Client: The target is a potassium channel family protein from Cyanophyceae.

Target sequence: MYVLIGGGGLVGLSLSQKLLELGHTVAVIDIDPNACRYAREKIGAMAFEGSAVSTEVLLEAGIRKANSLVAALRSDALNLAMVTLAKHYGVPHIISRMRHPDFAEPLRLAGVTIAKFSASLLSAATKELALRIPASNNTS

Starting binder: MSRRRRLRRRYRRIARRYFRLAQRYVVSLAEQGLSEEEFSRRVHDFFRRFYRSYGRELFEAFEA

Here is the predicted structure of the unmutated complex.
Amino acid sequence: MYVLIGGGGLVGLSLSQKLLELGHTVAVIDIDPNACRYAREKIGAMAFEGSAVSTEVLLEAGIRKANSLVAALRSDALNLAMVTLAKHYGVPHIISRMRHPDFAEPLRLAGVTIAKFSASLLSAATKELALRIPASNNTS
Amino acid sequence: MSRRRRLRRRYRRIARRYFRLAQRYVVSLAEQGLSEEEFSRRVHDFFRRFYRSYGRELFEAFEA
């Protein structure tokens, strides 16, 4: 599946590594060219240099083709914006980091899975995006 | 229909309306090419005021 990750910090890159190991296709969006270079060269993910809340960057990264999106930015407001844009573009599975509880209701209204801490984000994203959910069995 | 089921339907209508307003606003901001810092400030200010209104409307709906 194609997974789009907003933010190439430690959590976003750790998640990218795990998802690639599970056989997903992964792209990272970050404004920092060093983060993008690390994602490409050390992790093996695709990377798009730019703002994760820019419609131009999101479209260039193929958000309309994304099966899943993970908002892993450090700003709760930017994560909420990215998630809102993902819903707008019809991404079916959306996971967001959250640091401050004030953002819990806005994120729930967006219909996303919320992860409050870095370890929770990795665990929740891995569970949500695990390769092939057993209820969908194409060998039957 | 039970009272609990009617309250859930009302909640969903209010929540959906506020989500659509928020979505329209965020999409319009994303098309303006703002810096991430300015984008974050505007989103924070909008959602602070917006969810205050949303909370008030929910409170009033459940008191009726």
């Amino acid at each position: 599946m194609y997974v789009l990750i907003g933010g190439g910090g430690l959590v976003g890159l750790s998640l990218s590594q795990k998802l690639l190991e599970l056989g997903h296709t992964v792209a990272v969006i970050d404004i920092d060219p060093n983060a993008c270079r690390y994602a490409r060269e050390k992790i093996g993910a695709m990377a798009f240099e730019g703002s994760a809340v820019s419609t131009e960057v999101l479209l260039e990264a193929g958000i309309r083709k994304a099966n899943s999106l993970v908002a892993a930015l450090r700003s709760d407001a930017l994560n909420l914006a990215m998630v809102t844009l993902a819903k707008h573009y019809g991404v079916p599975h959306i996971i967001s980091r959250m640091r401050h509880p004030d953002f819990a209701e806005p994120l729930r209204l967006a219909g996303v899975t919320i992860a409050k801490f870095s370890a929770s984000l990795l665990s929740a994203a891995t569970k949500e995006l695990a390769l092939r959910i057993p209820a969908s069995n194409n060998t039957s | 229909m039970s009272r609990r089921r009617r309250l859930r339907r009302r909640y969903r209508r209010i929540a959906r309306r506020y989500f659509r307003l928020a979505q329209r606003y965020v999409v319009s901001l994303a098309e303006q090419g703002l810096s991430e810092e300015e984008f974050s400030r505007r989103v924070h200010d909008f959602f602070r005021r917006f969810y205050r209104s949303y909370g008030r409307e929910l409170f009033e709906a459940f008191e009726a």

Consultant: The structures and binding outcomes here all come from prediction, and none has been measured.

Client: In the first trial, does H44->A improve binding over the starting design?

Consultant: No, predicted binding is on a par. H44, on the binder's second helix, only grazes the target's A77 and F103, and alanine keeps just the light touch on A77. The ring appears to contribute little, and the start remains the working design.

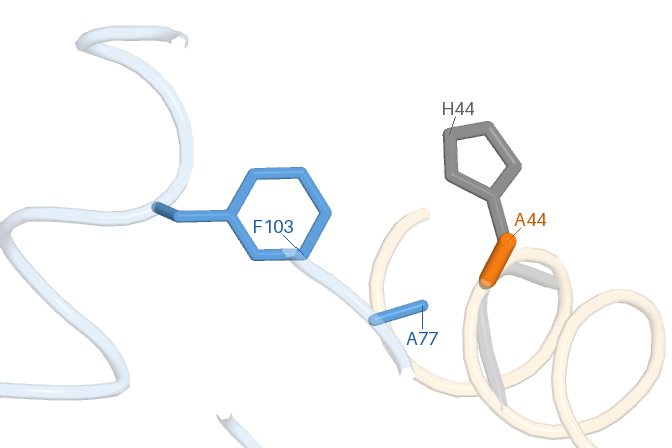
H44->A beside the target's A77 and F103, with the old side chain in gray, the new one in orange and target residues in blue. Each close-up shows one of several predicted models, with close polar atoms joined by dashes; the text goes by what most predictions agree on, which may be fewer bonds.

Client: What is the expected outcome of A15->R + F39->M + Y51->I?

Consultant: Likely a large improvement, so this becomes the working design. On the binder's first helix, R15 rests against the target's L109, which alanine hardly reached. On the second, M39 keeps the target's V53 and trades A81 for L78, while I51 keeps P106 and trades L109 for E105.

Elsewhere, the binder's A30 gains a backbone-to-backbone hydrogen bond with the target's T55, binder E31 settles against that threonine, and binder V43 meets the target's A81. Binder Y11 loses its hydrogen bond to the target's E105. Flexible methionine and compact isoleucine may let the helices seat better, but no single mutation can take the credit.

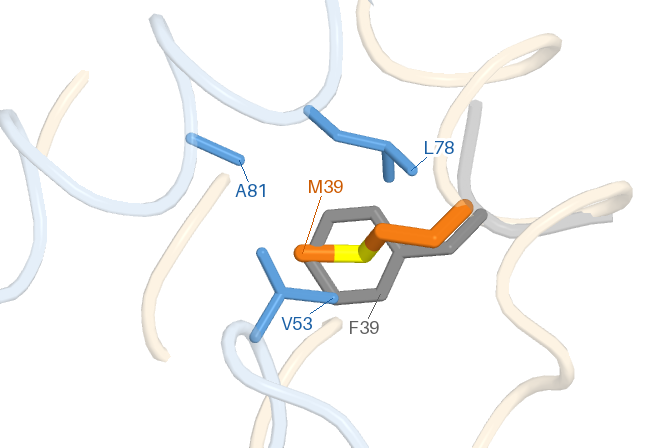
F39->M with the target's V53, L78 and A81.

Client: Any binding benefit from Q23->E?

Consultant: Yes, a predicted benefit, and it is carried forward. Q23, on the first helix, lay against the target's T84 and H88. Glutamate gives up T84 but adds a hydrogen bond to H88. A carboxylate is a good acceptor for a histidine NH, which plausibly explains the gain, even though binder V27 loses contact with the target's L85.

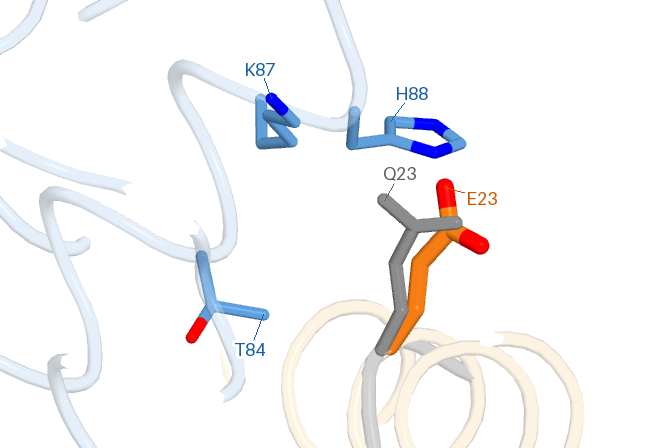
Q23->E with the target's T84, K87 and H88.

Client: Compared with the working design, does F47->S + F50->L bind better?

Consultant: Yes, predicted binding improves, and both mutations join the working design. Each removes a ring from the second helix. S47 keeps the target's P106 but loses L80, and L50 only brushes the target's L109, where phenylalanine sat firmly. Meanwhile, binder Y18 takes up contact with L109 and binder V43 with L80. Less bulk may let these neighbours approach the target, though the two mutations' shares are unknown.

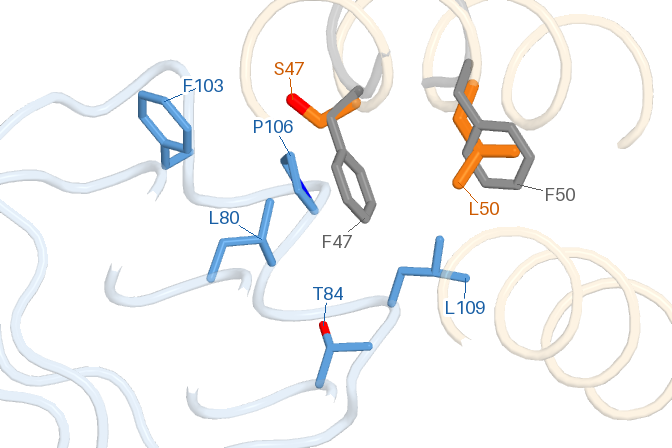
F47->S + F50->L with the target's L80, T84, F103, P106 and L109.

Client: What should I expect from A22->N + V27->Q + S47->F?

Consultant: Binding is likely to be severely impaired, so none is kept. N22 hydrogen-bonds to the target's T84, which alanine just skimmed. Q27 hydrogen-bonds to the target's H88 but loses valine's contact with L85, and F47 regains the target's L80. However, the binder's Y18, F19 and E31 come away from the target's L109, T84 and T55, respectively. The new hydrogen bonds apparently cannot make up for the disturbed packing, but the blame cannot be assigned to one mutation.

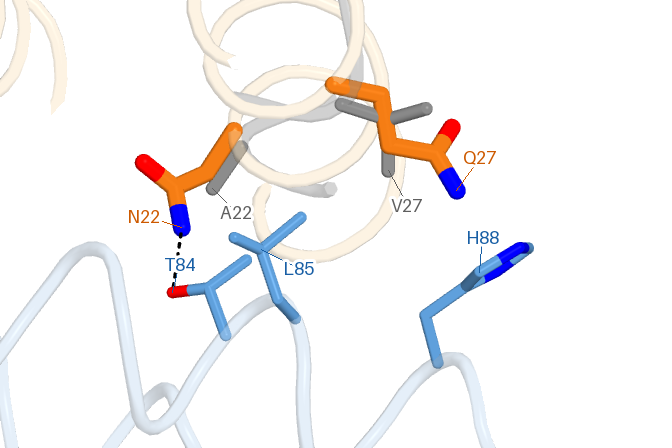
V27->Q + A22->N with the target's T84, L85 and H88.

Client: Does A22->L + S40->A bring any benefit?

Consultant: No benefit and no harm are predicted, so the working design stands. L22 makes fuller contact with the target's T84 than alanine did. On the second helix, A40 stays against the target's L78 but lacks the hydroxyl that bonded to S75. Binder R15 also slips off the target's L109. These changes could offset one another, or each could be minor.

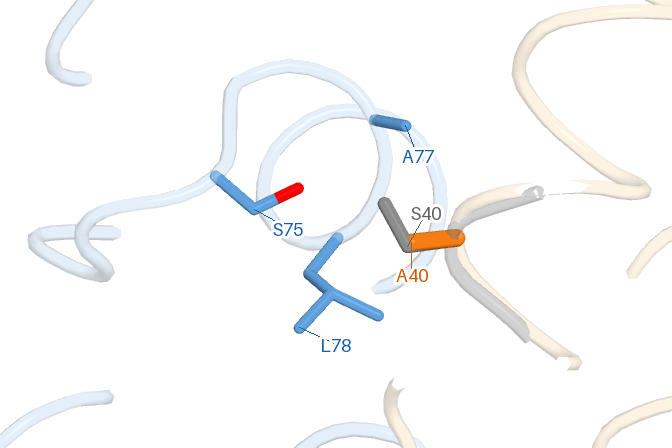
S40->A with the target's S75, A77 and L78.

Client: Does R15->V + V26->N improve on the working design?

Consultant: No, predicted binding declines sharply, and the pair is dropped. V15 still meets the target's L109, as arginine did. V26, on the first helix, nestled among the target's A81, T84 and L85, whereas asparagine holds only T84, with a hydrogen bond. Putting a polar amide into that largely hydrophobic patch is the likelier cause, although it is not tried alone.

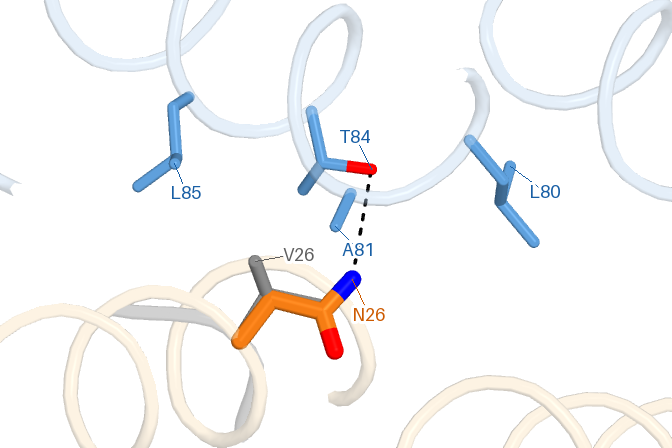
V26->N with the target's L80, A81, T84 and L85.

Client: What is the expected result of E36->D?

Consultant: Likely comparable to the working design, which stays. At the start of the binder's second helix, E36 hydrogen-bonds to the target's S51 and lies against its I31 and L78. The shorter aspartate keeps the bond and L78, so the lost reach to I31 seems dispensable.

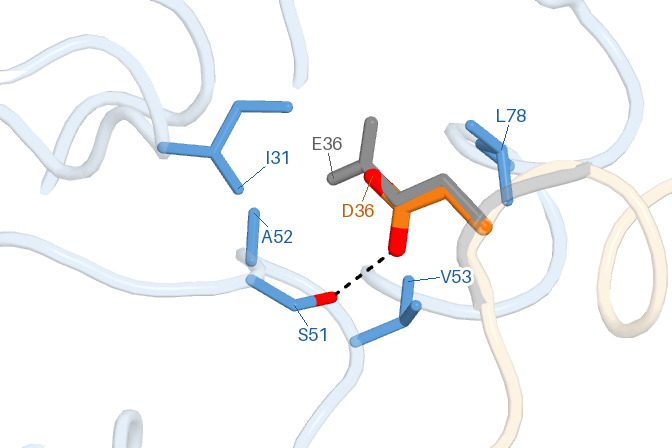
E36->D with the target's I31, S51, A52, V53 and L78.

Client: Is there any gain from A30->L?

Consultant: None. It is a major predicted liability and is set aside. A30, near the end of the first helix, sits against the target's L85 while its backbone bonds to T55. Leucine keeps L85 and reaches the target's V53, but that bond disappears. The binder's V26, E31 and M39 also lose the target's L85, T55 and V53, respectively. The larger side chain probably props the helix away from a surface that alanine can approach closely.

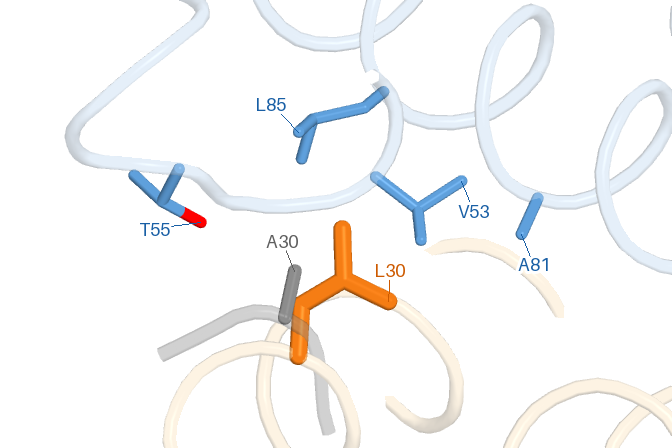
A30->L with the target's V53, T55, A81 and L85.

Client: Is binding any stronger with E36->F + I51->W?

Consultant: No, it is predicted to decline, so neither is adopted. F36 spreads over the target's I31, S51, V53 and L78 but cannot make glutamate's hydrogen bond to S51. The binder's W51 keeps the target's E105 and loses isoleucine's contact with P106. The missing bond, a poor fit for the bulky tryptophan, or both could be responsible.

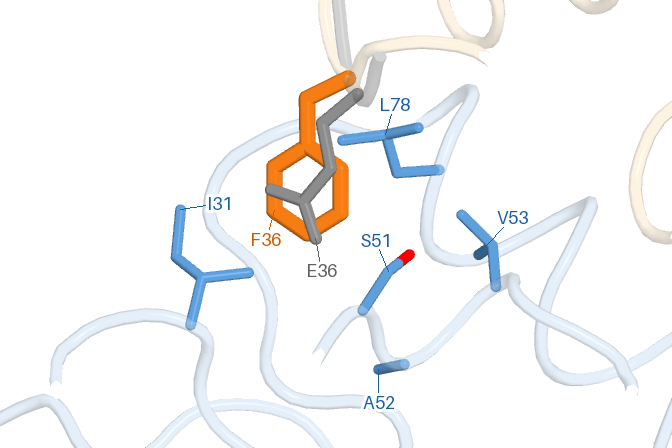
E36->F with the target's I31, S51, A52, V53 and L78.

Client: How is S40->A + D45->R + S53->K expected to fare?

Consultant: Likely level with the working design, which is retained. A40 again keeps the target's L78 and forfeits the bond to S75, and binder V43 leaves the target's A77. Binder positions 45 and 53, on the second helix, have no lasting hold on the target before or after, which may be why the added positive charge makes no evident difference.

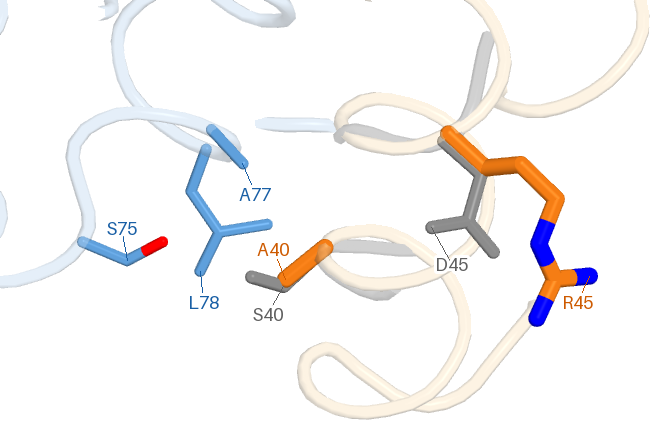
S40->A + D45->R with the target's S75, A77 and L78.

Client: Any advantage in A22->L + S35->G?

Consultant: The prediction shows neither advantage nor harm, and they are not taken forward. Where alanine skimmed the target's T84, leucine brushes L80, T84 and L109 without settling on any. Binder position 35 lies in the loop between the helices and does not engage the target consistently as either serine or glycine.

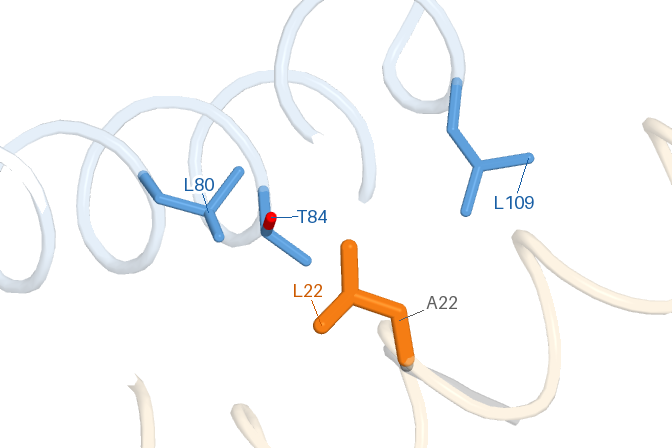
A22->L with the target's L80, T84 and L109.

Client: Against the working design, does E36->D + G55->L improve binding?

Consultant: No, predicted binding is much the same, and the working design holds. D36 again keeps the target's L78 and the bond to S51 while losing I31. The binder's G55, late in the second helix, had no regular partner, and leucine only grazes the target's E105, probably too lightly to matter.

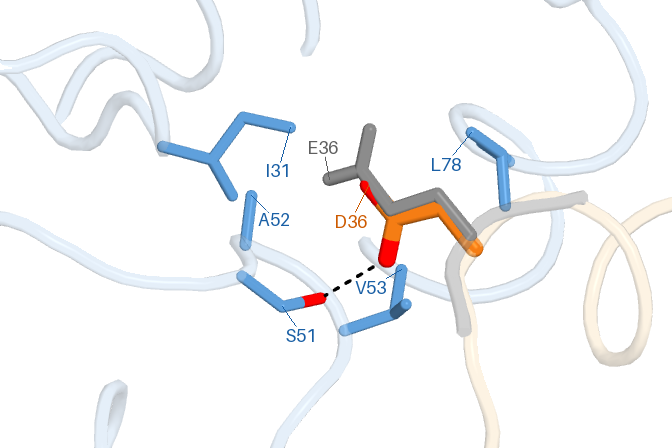
E36->D with the target's I31, S51, A52, V53 and L78.

Client: What is the outlook for S40->A alone?

Consultant: Likely comparable, so serine stays. Alanine remains against the target's L78, while the hydrogen bond to S75 goes, as does binder V43's contact with the target's A77. With no other mutation to compensate, this suggests that the bond adds little, perhaps because water can satisfy those polar groups equally well.

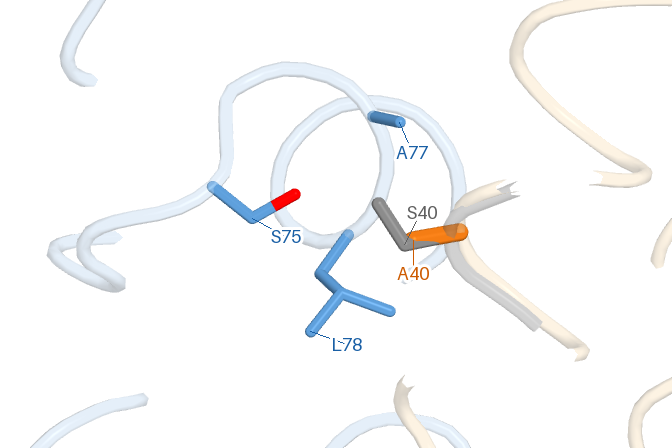
S40->A with the target's S75, A77 and L78.

Client: Does anything come of L7->I + E36->D + H44->A?

Consultant: No predicted gain or loss, and none is kept. Binder position 7, early in the first helix, stays clear of the interface either way. D36 loses the target's I31 but preserves L78 and the S51 bond. In the working design H44 leans on the target's F103, whereas alanine just skims F103 and A77, so even this closer ring contact seems optional.

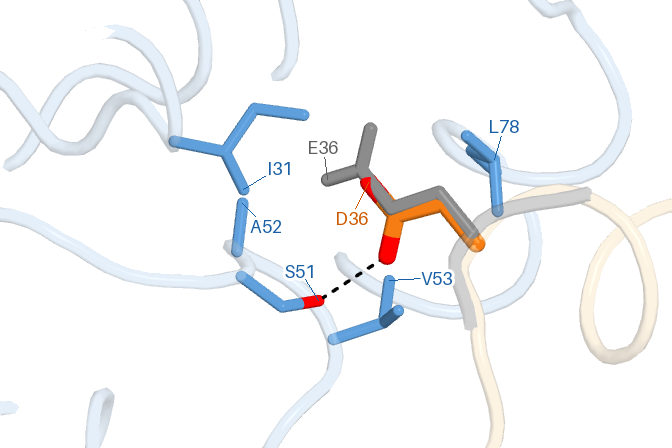
E36->D with the target's I31, S51, A52, V53 and L78.

Client: Does A22->L by itself improve binding?

Consultant: No, the two are predicted to be on a par, and alanine remains. Leucine adds a faint touch on the target's L80 to the existing one on T84. There seems to be room for a larger side chain, but no snug pocket to reward it.

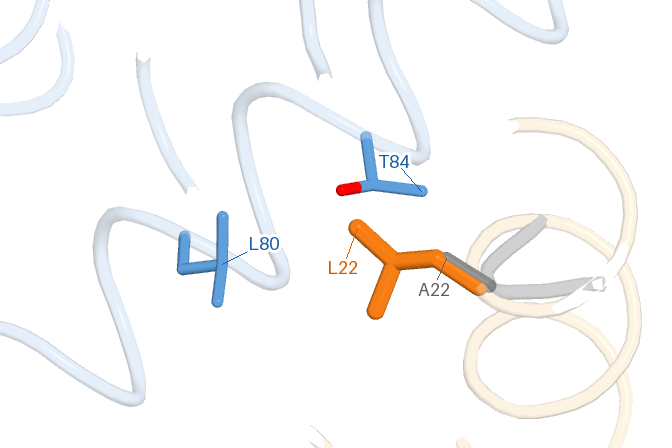
A22->L with the target's L80 and T84.

Client: What outcome is expected for E23->L + A30->I?

Consultant: Likely far weaker binding, so both are discarded. L23 lies against the target's T84 and H88 but cannot hydrogen-bond to the histidine. I30 keeps the target's L85 and loses the backbone bond to T55. The binder's V26, V27 and E31 also part from the target's T84, H88 and T55, respectively. The loss at T55 echoes A30->L and suggests crowding again, though removing the glutamate may contribute too.

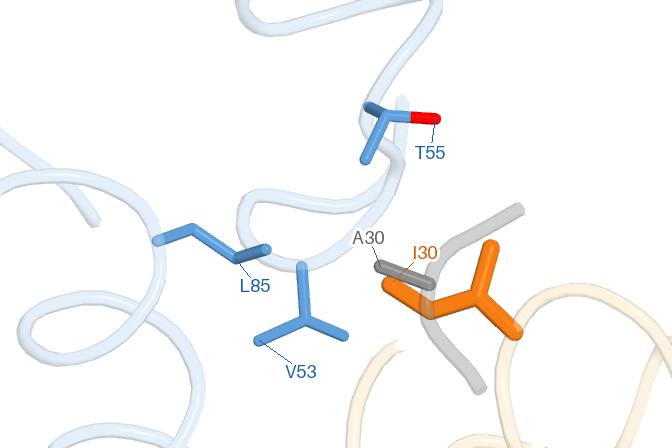
A30->I with the target's V53, T55 and L85.

Client: Any binding benefit from R48->Q?

Consultant: No benefit, no harm, by the prediction, so arginine stays. Both side chains, on the second helix, only just reach the target's D102. Arginine could in principle form a salt bridge with that aspartate, but the contact seems too loose for its charge to count.

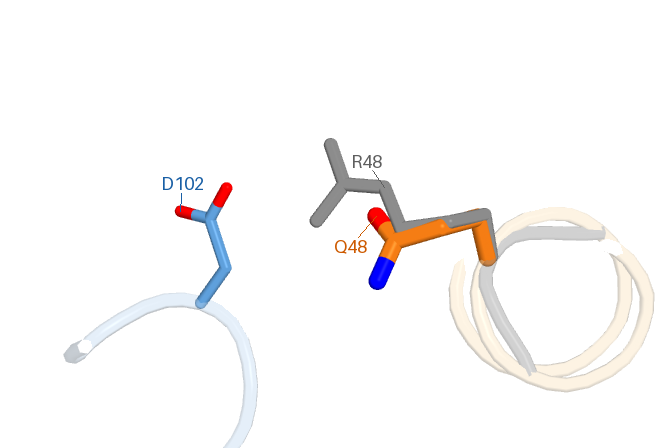
R48->Q with the target's D102.

Client: Which design is best overall?

Consultant: The one from the fourth trial, carrying A15->R + Q23->E + F39->M + F47->S + F50->L + Y51->I. It is predicted to bind far better than the start, with a confidently modelled interface.

Final sequence: MSRRRRLRRRYRRIRRRYFRLAERYVVSLAEQGLSEEEMSRRVHDFSRRLIRSYGRELFEAFEA

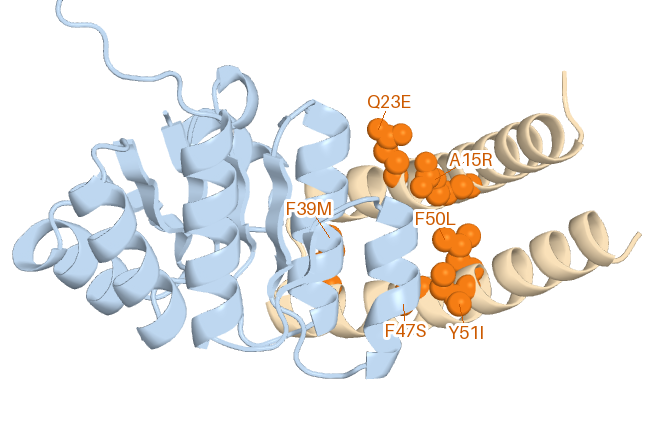
The final complex, with the target in pale blue, the binder in pale orange and the side chains that differ from the start as orange spheres.

Client: What does this target want from a binder?

Consultant: The predictions favor close packing along the target helix bearing A77, L78, L80, A81, T84 and L85, supplied by hydrophobic binder residues such as F19, V26, V27, M39 and V43. Binder position 30 should stay small, apparently so that its backbone can reach the target's T55. Position 23 favors glutamate facing the target's H88, and position 36 accepts either acidic residue for bonding to the target's S51.

Around the target's P106 and L109, the favored design uses the binder's R15 and Y18, with serine, leucine and isoleucine replacing the rings at 47, 50 and 51, though that evidence comes from combined mutations. Binder positions 22, 40, 44 and 48 look more forgiving, each tolerating a lone substitution.

The clearest thing to avoid is bulk at binder position 30. Combined trials also caution against polar amides at 26 and 27 and large aromatics at 36 and 51. In these predictions, an extra hydrogen bond or a bigger side chain does not pay when the surrounding packing is lost.